Scientist: The target is a bacterial polymerase beta nucleotidyltransferase domain-containing protein.

Target sequence: MRIVTTQYVGQLKTDPLPGDKTTLEDRSLAQITAILAEAFQDKSCSFYLFGSRATGTNNPVSDFDIAIETADDISGELSLAREHLEESNIPYIVDLVDLQATSSEFASKVQQEGFVLWRN

Starting minibinder: SILSDIESLKVFAENTKRRAEKLYRRTGGEEEEILLEELDVLEAQISYVESKVKNGELSIAEAYYLYNKLLPIAKALRRMLVAIARKRAQQ

The predicted pose of the binder on its target:
């Protein structure tokens, strides 16, 4: 499986803390990515950050809104990923959206305005 | 570091509370009210530990003992939020 990573740059609105090279948001996104990569490792998917963090209108407590573009049935993978996120120490709420279950207008908007986090 | 871990725990509790408050405003449910009361207690406990660490009143080991007591509570309250939200979506 090939992992293509688009660097999550410019989405961060805060300076790093003194003595810490990454923000809490950066570390949390890395943890989210690891959980999602494992849960969806056998599926062909693209993952987009959307919502306030993608448009730069977020505040320090904003959710991570992540959309999944795929042609596969991912209901099992979504359920597993949500369970792992709930059980994790990640301090942010993560909202996962299967673009197949949304309107074509919403899916197009996410693809236009969102940032690709990675593709399987 | 213990202070970095406490900061993460504060954010954890804040996010759970924000979402629980939003749910409670829509539903007025008793379960939501109980959850909010427990989140208030958790936030106070986290603030207490943070204050003691910042004032040099706890060793690192003592601080992590308390942190390791609070983290499972935070996770249990987030699971409670998810369960309540799921139940309300079915009603």
């Amino acid at each position: 499986m090939r992992i293509v990573t688009t660097q999550y740059v410019g989405q961060l609105k805060t300076d790093p803390l003194p003595g810490d090279k990454t923000t809490l948001e950066d570390r949390s996104l890395a943890q989210i990515t690891a959980i999602l990569a494992e849960a969806f490792q056998d599926k062909s998917c693209s993952f987009y950050l959307f919502g306030s963090r993608a448009t730069g209108t977020n505040n320090p407590v904003s959710d991570f809104d992540i959309a999944i573009e795929t042609a596969d049935d991912i209901s099992g993978e979504l359920s597993l990923a949500r369970e792992h996120l709930e059980e994790s120490n990640i301090p942010y709420i993560v909202d996962l959206v299967d673009l197949q279950a949304t309107s074509s207008e919403f899916a197009s908007k996410v693809q236009q305005e969102g940032f690709v986090l990675w593709r399987n | 570091s213990i202070l970095s871990d406490i900061e993460s725990l504060k954010v954890f509790a804040e996010n759970t509370k924000r979402r629980a408050e939003k749910l409670y405003r829509r539903t007025g449910g008793e379960e939501e009210e109980i959850l909010l009361e427990e989140l208030d207690v958790l936030e106070a406990q986290i603030s207490y530990v943070e204050s003691k660490v910042k004032n040099g009143e706890l060793s690192i080991a003592e601080a992590y003992y308390l942190y390791n007591k609070l983290l499972p509570i935070a996770k249990a309250l987030r699971r409670m939020l998810v369960a309540i939200a799921r139940k309300r979506a079915q009603q």

All structures and effects on binding here are computed, not measured.

What does V82Y do in the binder's third helix?

Colleague: Computed binding goes up. The starting design has no reliable placement on the target, whereas this one docks with Tyr82 against the target's Glu86. The larger side chain may reach a surface that valine cannot. This becomes the template, the design that further mutations build on.

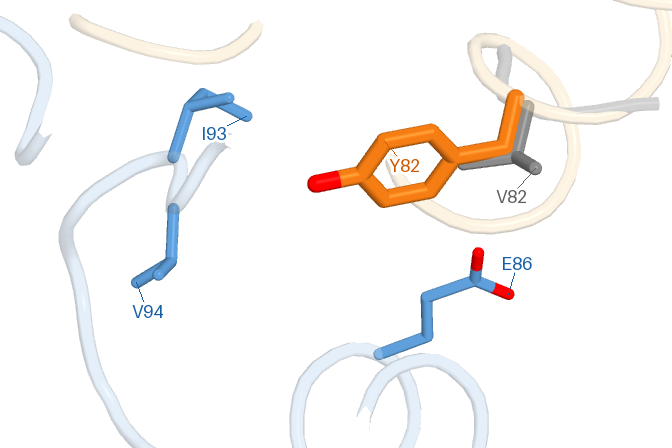
V82Y near target Glu86, Ile93 and Val94, with the old side chain gray, the new one orange and target residues blue. These views use one predicted model apiece and draw its polar contacts as dashes; the text follows the consensus of the predictions, so the two can differ.

Scientist: How about R18S, in the first helix?

Colleague: The modelled interaction gets much weaker than the template's. Arg18 forms a salt bridge with target Asp63 and a hydrogen bond to the backbone of target Val61. Serine is probably too short to do either job, and no convincing complex emerges. The template stays.

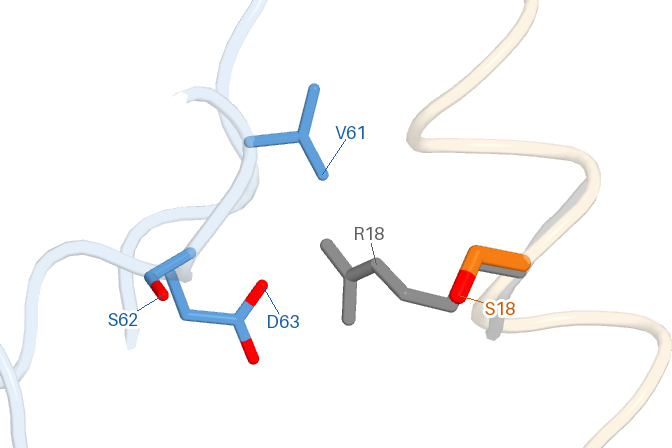
R18S beside target Val61, Ser62 and Asp63.

Scientist: And next door, R19N?

Colleague: Computed binding drops sharply. Arg19 pairs with the target's Asp63 and Asp95 and rests against its Ile93. Asparagine brings no positive charge to that acidic patch, which may be why the docking becomes uncertain.

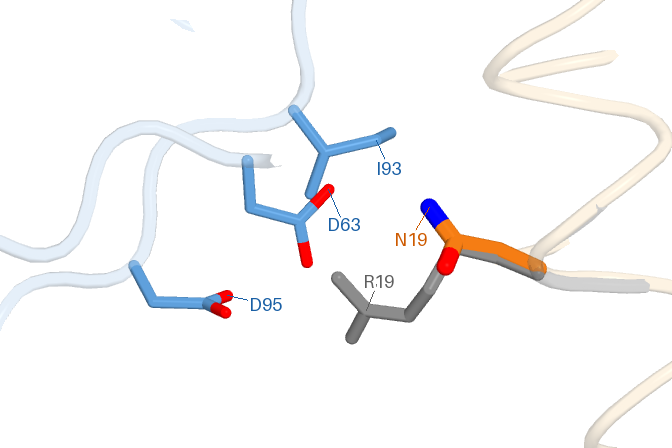
R19N with target Asp63, Ile93 and Asp95.

Scientist: What happens with R86Y in the third helix?

Colleague: The modelled interaction weakens greatly. The binder's Arg86 makes a salt bridge with the target's Glu86, and with tyrosine there is no dependable pose. A ring suits binder position 82, but here the same glutamate seems to need a charged partner.

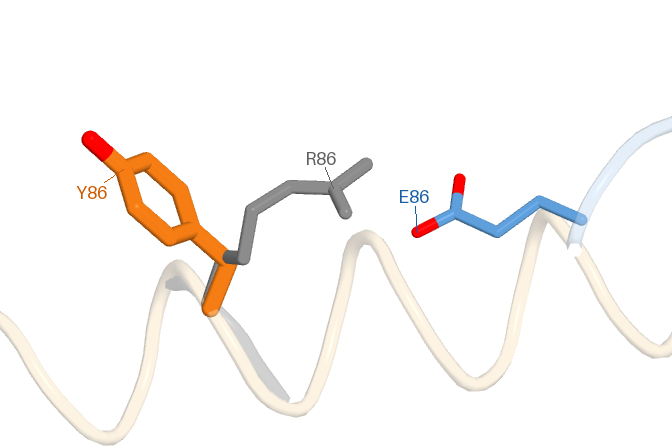
R86Y and target Glu86.

Scientist: What about R78A, on the same helix?

Colleague: Computed binding goes far down. Arg78 hydrogen-bonds to the backbone of Ser88 and Ile90 in a target loop. Alanine's methyl group cannot donate such bonds, and the binder loses its clear placement.

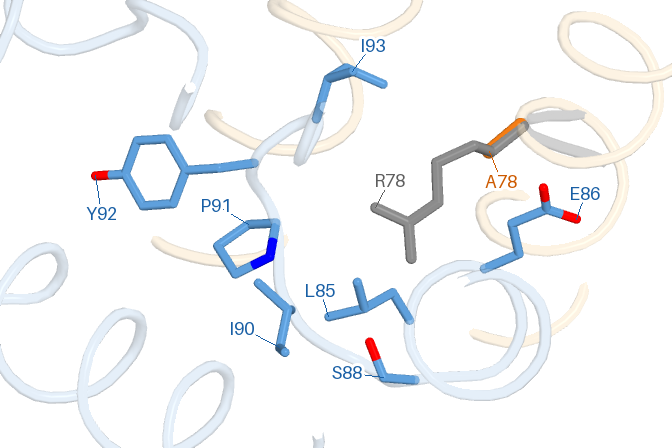
R78A by the target loop containing Ser88 and Ile90.

Scientist: Back in the first helix, what does V11L do?

Colleague: It makes the modelled interaction much weaker. Val11 nestles against target Leu24, Pro91 and Tyr92. Leucine is also hydrophobic but yields no settled complex, so its longer shape may crowd this spot.

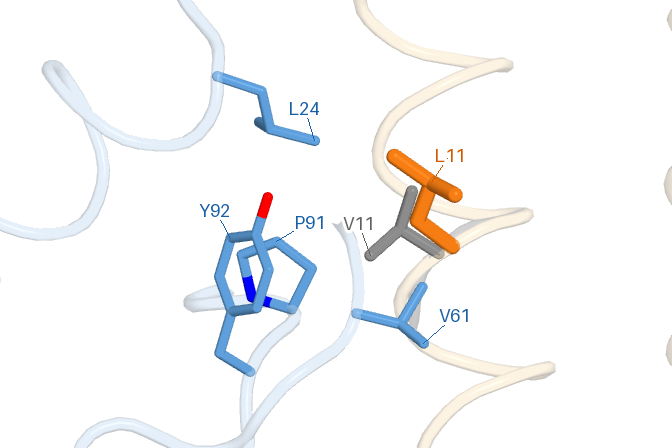
V11L among target Leu24, Val61, Pro91 and Tyr92.

Scientist: And the round with R78I?

Colleague: Computed binding falls steeply, and the pose becomes unreliable. Isoleucine has more bulk than alanine, but is equally unable to replace arginine's hydrogen bonds to the target backbone at Ser88 and Ile90.

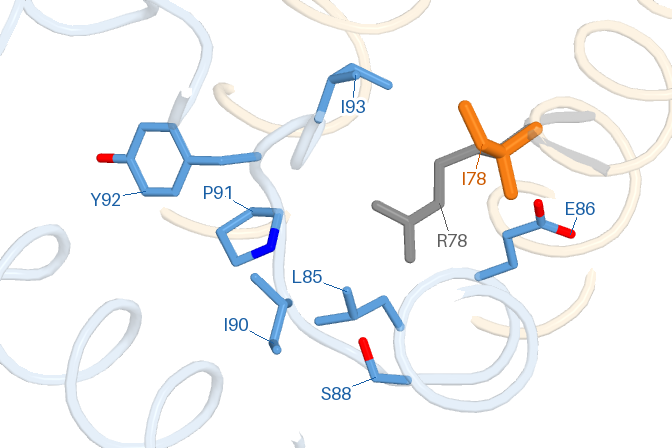
R78I near target Ser88, Ile90 and Tyr92.

Scientist: What does S47A do in the second helix?

Colleague: The modelled interaction gets stronger, so Ala47 joins Tyr82 in the template. Neither serine nor alanine here touches the target consistently. Elsewhere, binder Asn15 trades packing on target Val61 and a bond to the Pro91 backbone for hydrogen bonds to Asp63 and the backbone of Val61 and Ile93. Alanine favors helices and might steady the fold, but the contacts don't establish a cause.

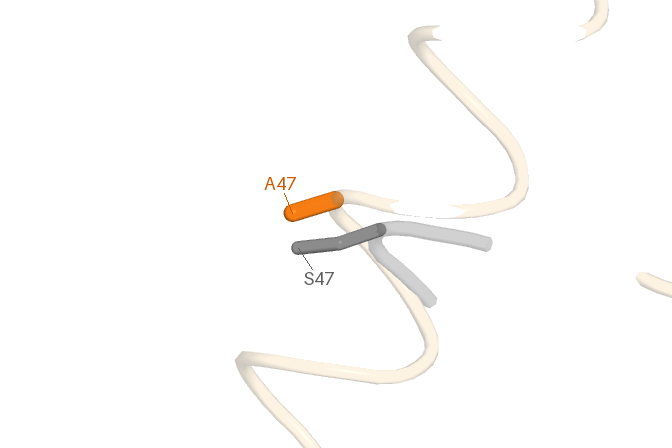
S47A, with no target residue close enough to draw.

Scientist: How does Y82H compare with that template?

Colleague: Computed binding is much lower, although histidine lies against target Glu86 just as tyrosine does. Binder Asn15 reverts to its earlier contacts, and Arg78 gains a hydrogen bond to the backbone of target Leu85. The smaller, more polar ring may seat the binder differently, though its own contact doesn't explain the loss. Tyr82 stays.

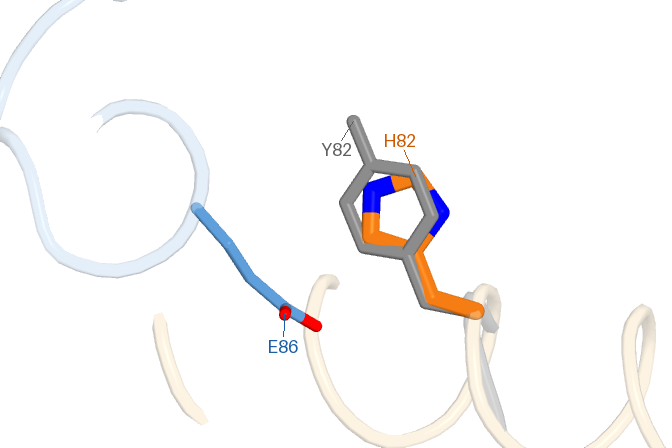
Y82H against target Glu86.

Scientist: What about R79I, in the third helix?

Colleague: The modelled interaction becomes far weaker, with no trustworthy docking. Arg79 forms a salt bridge with target Glu87, and a hydrophobic side chain is presumably a poor partner for that carboxylate.

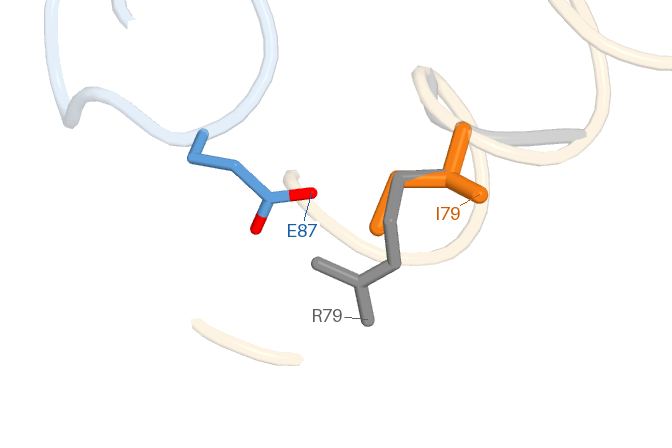
R79I and target Glu87.

Scientist: And K75G, one helical turn earlier?

Colleague: Computed binding goes down a long way. Lys75 hydrogen-bonds to target Asn89 and the backbone of target Glu87. Glycine removes that side chain and may also loosen the helix, and the complex is left poorly defined.

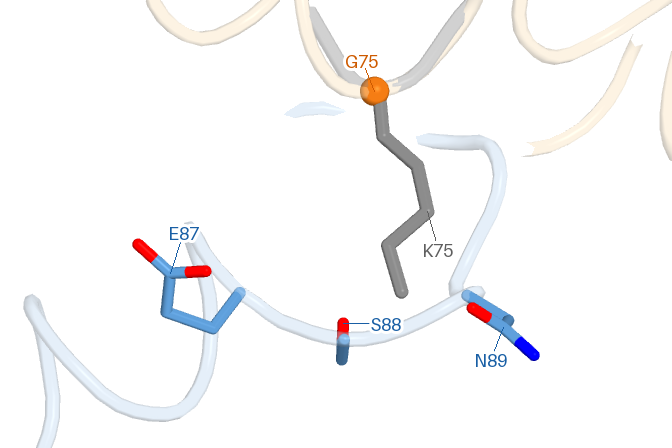
K75G beside target Glu87, Ser88 and Asn89.

Scientist: What does R19A give?

Colleague: A much weaker modelled interaction, without a clear pose. Alanine cannot form Arg19's salt bridges to target Asp63 and Asp95, and has little surface to replace its packing against Asp63 and Ile93.

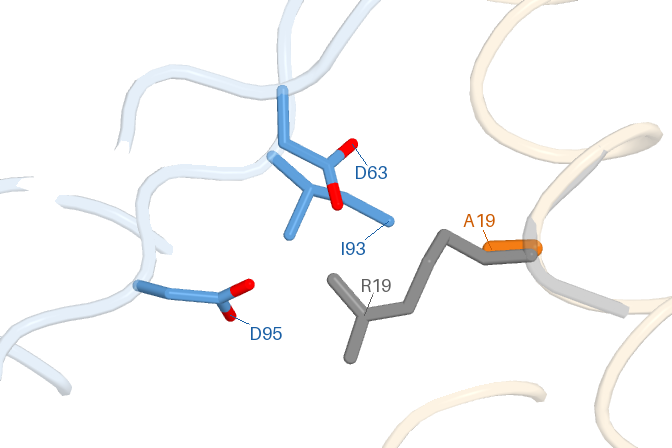
R19A with target Asp63, Ile93 and Asp95.

Scientist: And R19N again, now that the template carries Ala47?

Colleague: Computed binding again plunges, and the placement is uncertain. The same salt bridges are at stake, so a short polar group appears insufficient for these target aspartates in either template.

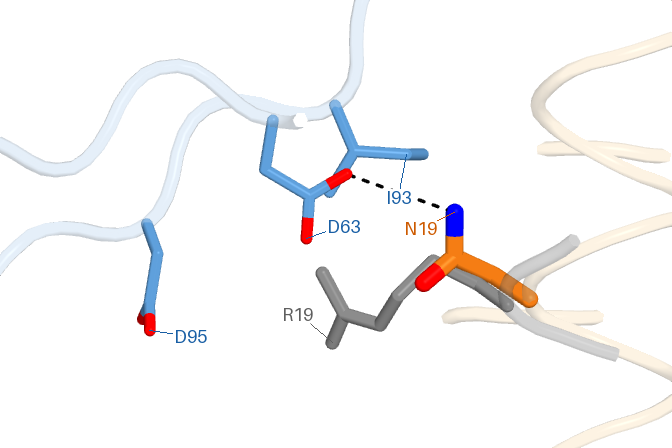
R19N near target Asp63, Ile93 and Asp95.

Scientist: How does F12A fare in the first helix?

Colleague: The modelled interaction weakens sharply. Phe12 lies across Asn89, Ile90 and Pro91 of the target loop. With alanine no firm docking is found, suggesting that the ring's broad surface helps hold the binder there.

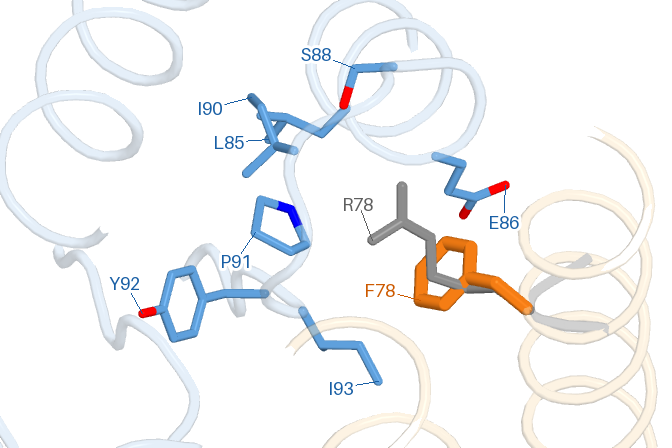
F12A by target Ser88, Asn89, Ile90 and Pro91.

Scientist: And N15A, a turn further along?

Colleague: Computed binding goes up by a large margin, and Ala15 enters the template. Asn15 hydrogen-bonds to target Asp63 and the backbone of Val61 and Ile93, and presses against Tyr92 and Ile93. Alanine only grazes target Val61, Pro91, Tyr92 and Ile93, while binder Arg78 gains packing against Ile93. Burying an amide costs it its bonds to water, so asparagine's interface bonds may not repay that cost. A smaller residue may also let its neighbors fit better.

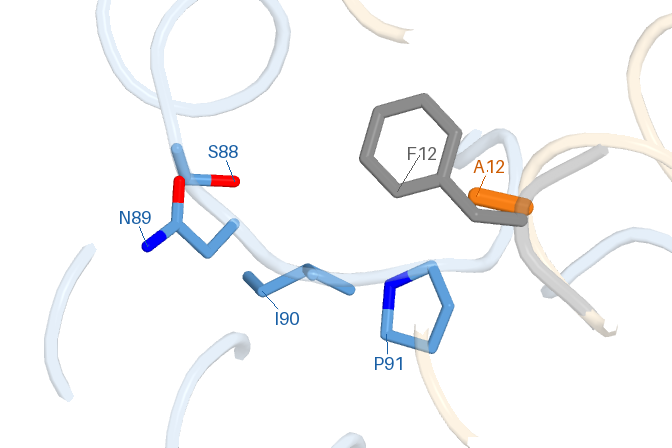
N15A among target Val61, Asp63, Pro91, Tyr92 and Ile93.

Scientist: What does Y82F do?

Colleague: Computed binding is about the same. Phenylalanine keeps the contact with target Glu86 and adds Ile93. Binder Arg78 loses its packing on that isoleucine, while Arg79 gains packing on target Glu87. The hydroxyl looks dispensable, but the template keeps tyrosine.

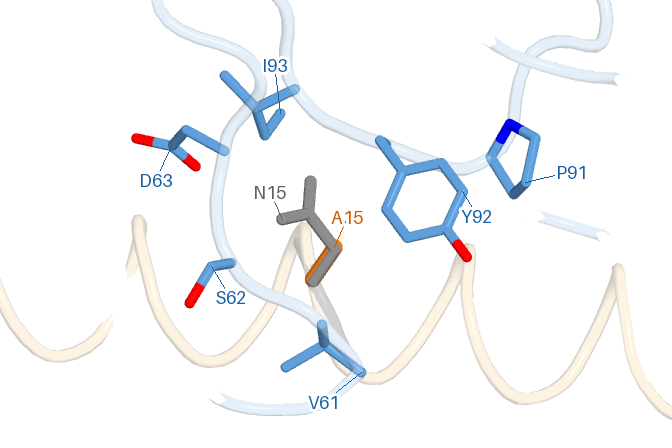
Y82F near target Glu86, Ile93 and Val94.

Scientist: What about S59T, in a binder loop?

Colleague: The modelled interaction is essentially unchanged. Neither residue makes a lasting contact with the target, which probably explains why the extra methyl matters little. Ser59 stays.

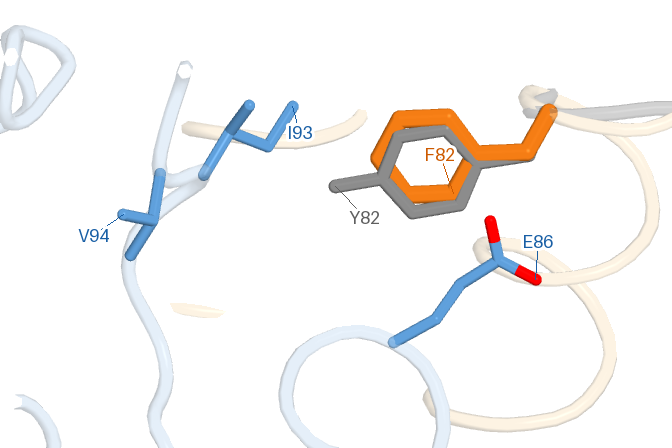
S59T, with no target residue near enough to show.

Scientist: And L71F, in the third helix?

Colleague: Computed binding drops heavily. Leu71 only brushes target Asn89, yet phenylalanine leaves no credible pose. That light contact doesn't explain the loss, though the ring might crowd the target loop or the binder's own helices.

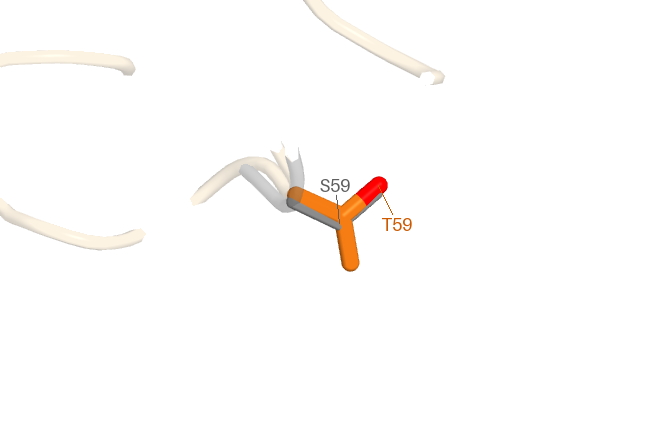
L71F beside target Asn89.

Scientist: Which design comes out best overall?

Colleague: The one carrying V82Y, S47A and N15A. Its modelled interaction is far stronger than the starting design's, and its interface is confidently predicted.

Its sequence: SILSDIESLKVFAEATKRRAEKLYRRTGGEEEEILLEELDVLEAQIAYVESKVKNGELSIAEAYYLYNKLLPIAKALRRMLYAIARKRAQQ

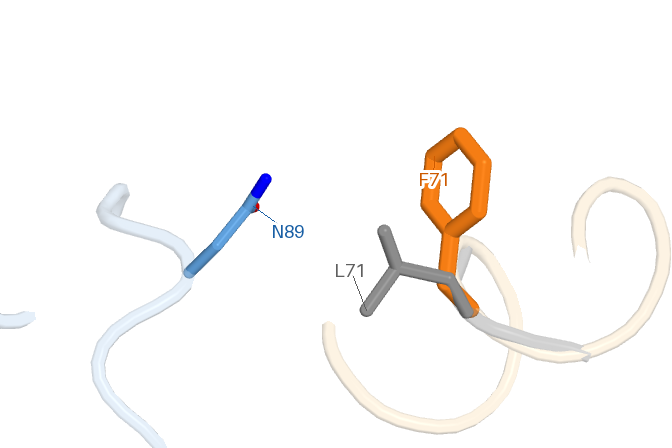
Scientist: What does this target want from a binder?

Colleague: The predictions favor a binder whose first and third helices grip the target loop from Ser88 to Ile93 and meet the surrounding acidic residues with positive charge. That means arginines at binder positions 18 and 19 for the target's Asp63 and Asp95 patch, although Arg18 is not among the final design's main contacts, and at 79 and 86 for target Glu87 and Glu86. Binder Lys75 and Arg78 supply long hydrogen-bond donors that reach the target backbone.

For packing, they favor compact valine at binder position 11, phenylalanine at 12, small alanine at 15, and tyrosine or phenylalanine at 82. Alanine is also preferred at 47, away from the interface. Binder Ser4, Ser8 and Glu14 touch target Arg27, Leu24 and Val61 respectively, but remain untested.

The predictions argue against replacing those basic side chains with neutral ones, removing the ring at 12, putting histidine at 82, or adding bulk at 11 or 71.

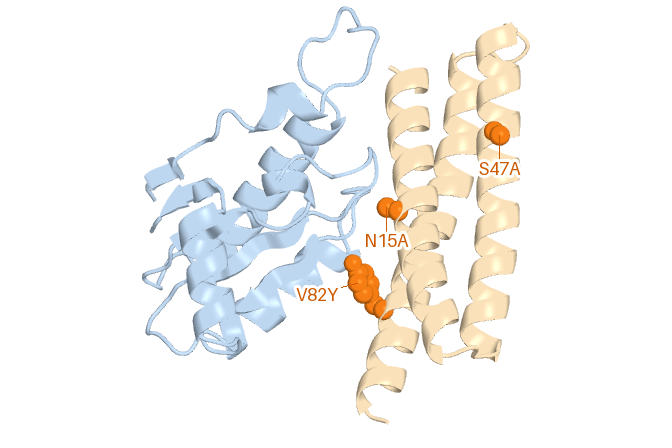
The whole final complex, with the target pale blue, the binder pale orange and the side chains from V82Y, S47A and N15A as orange spheres.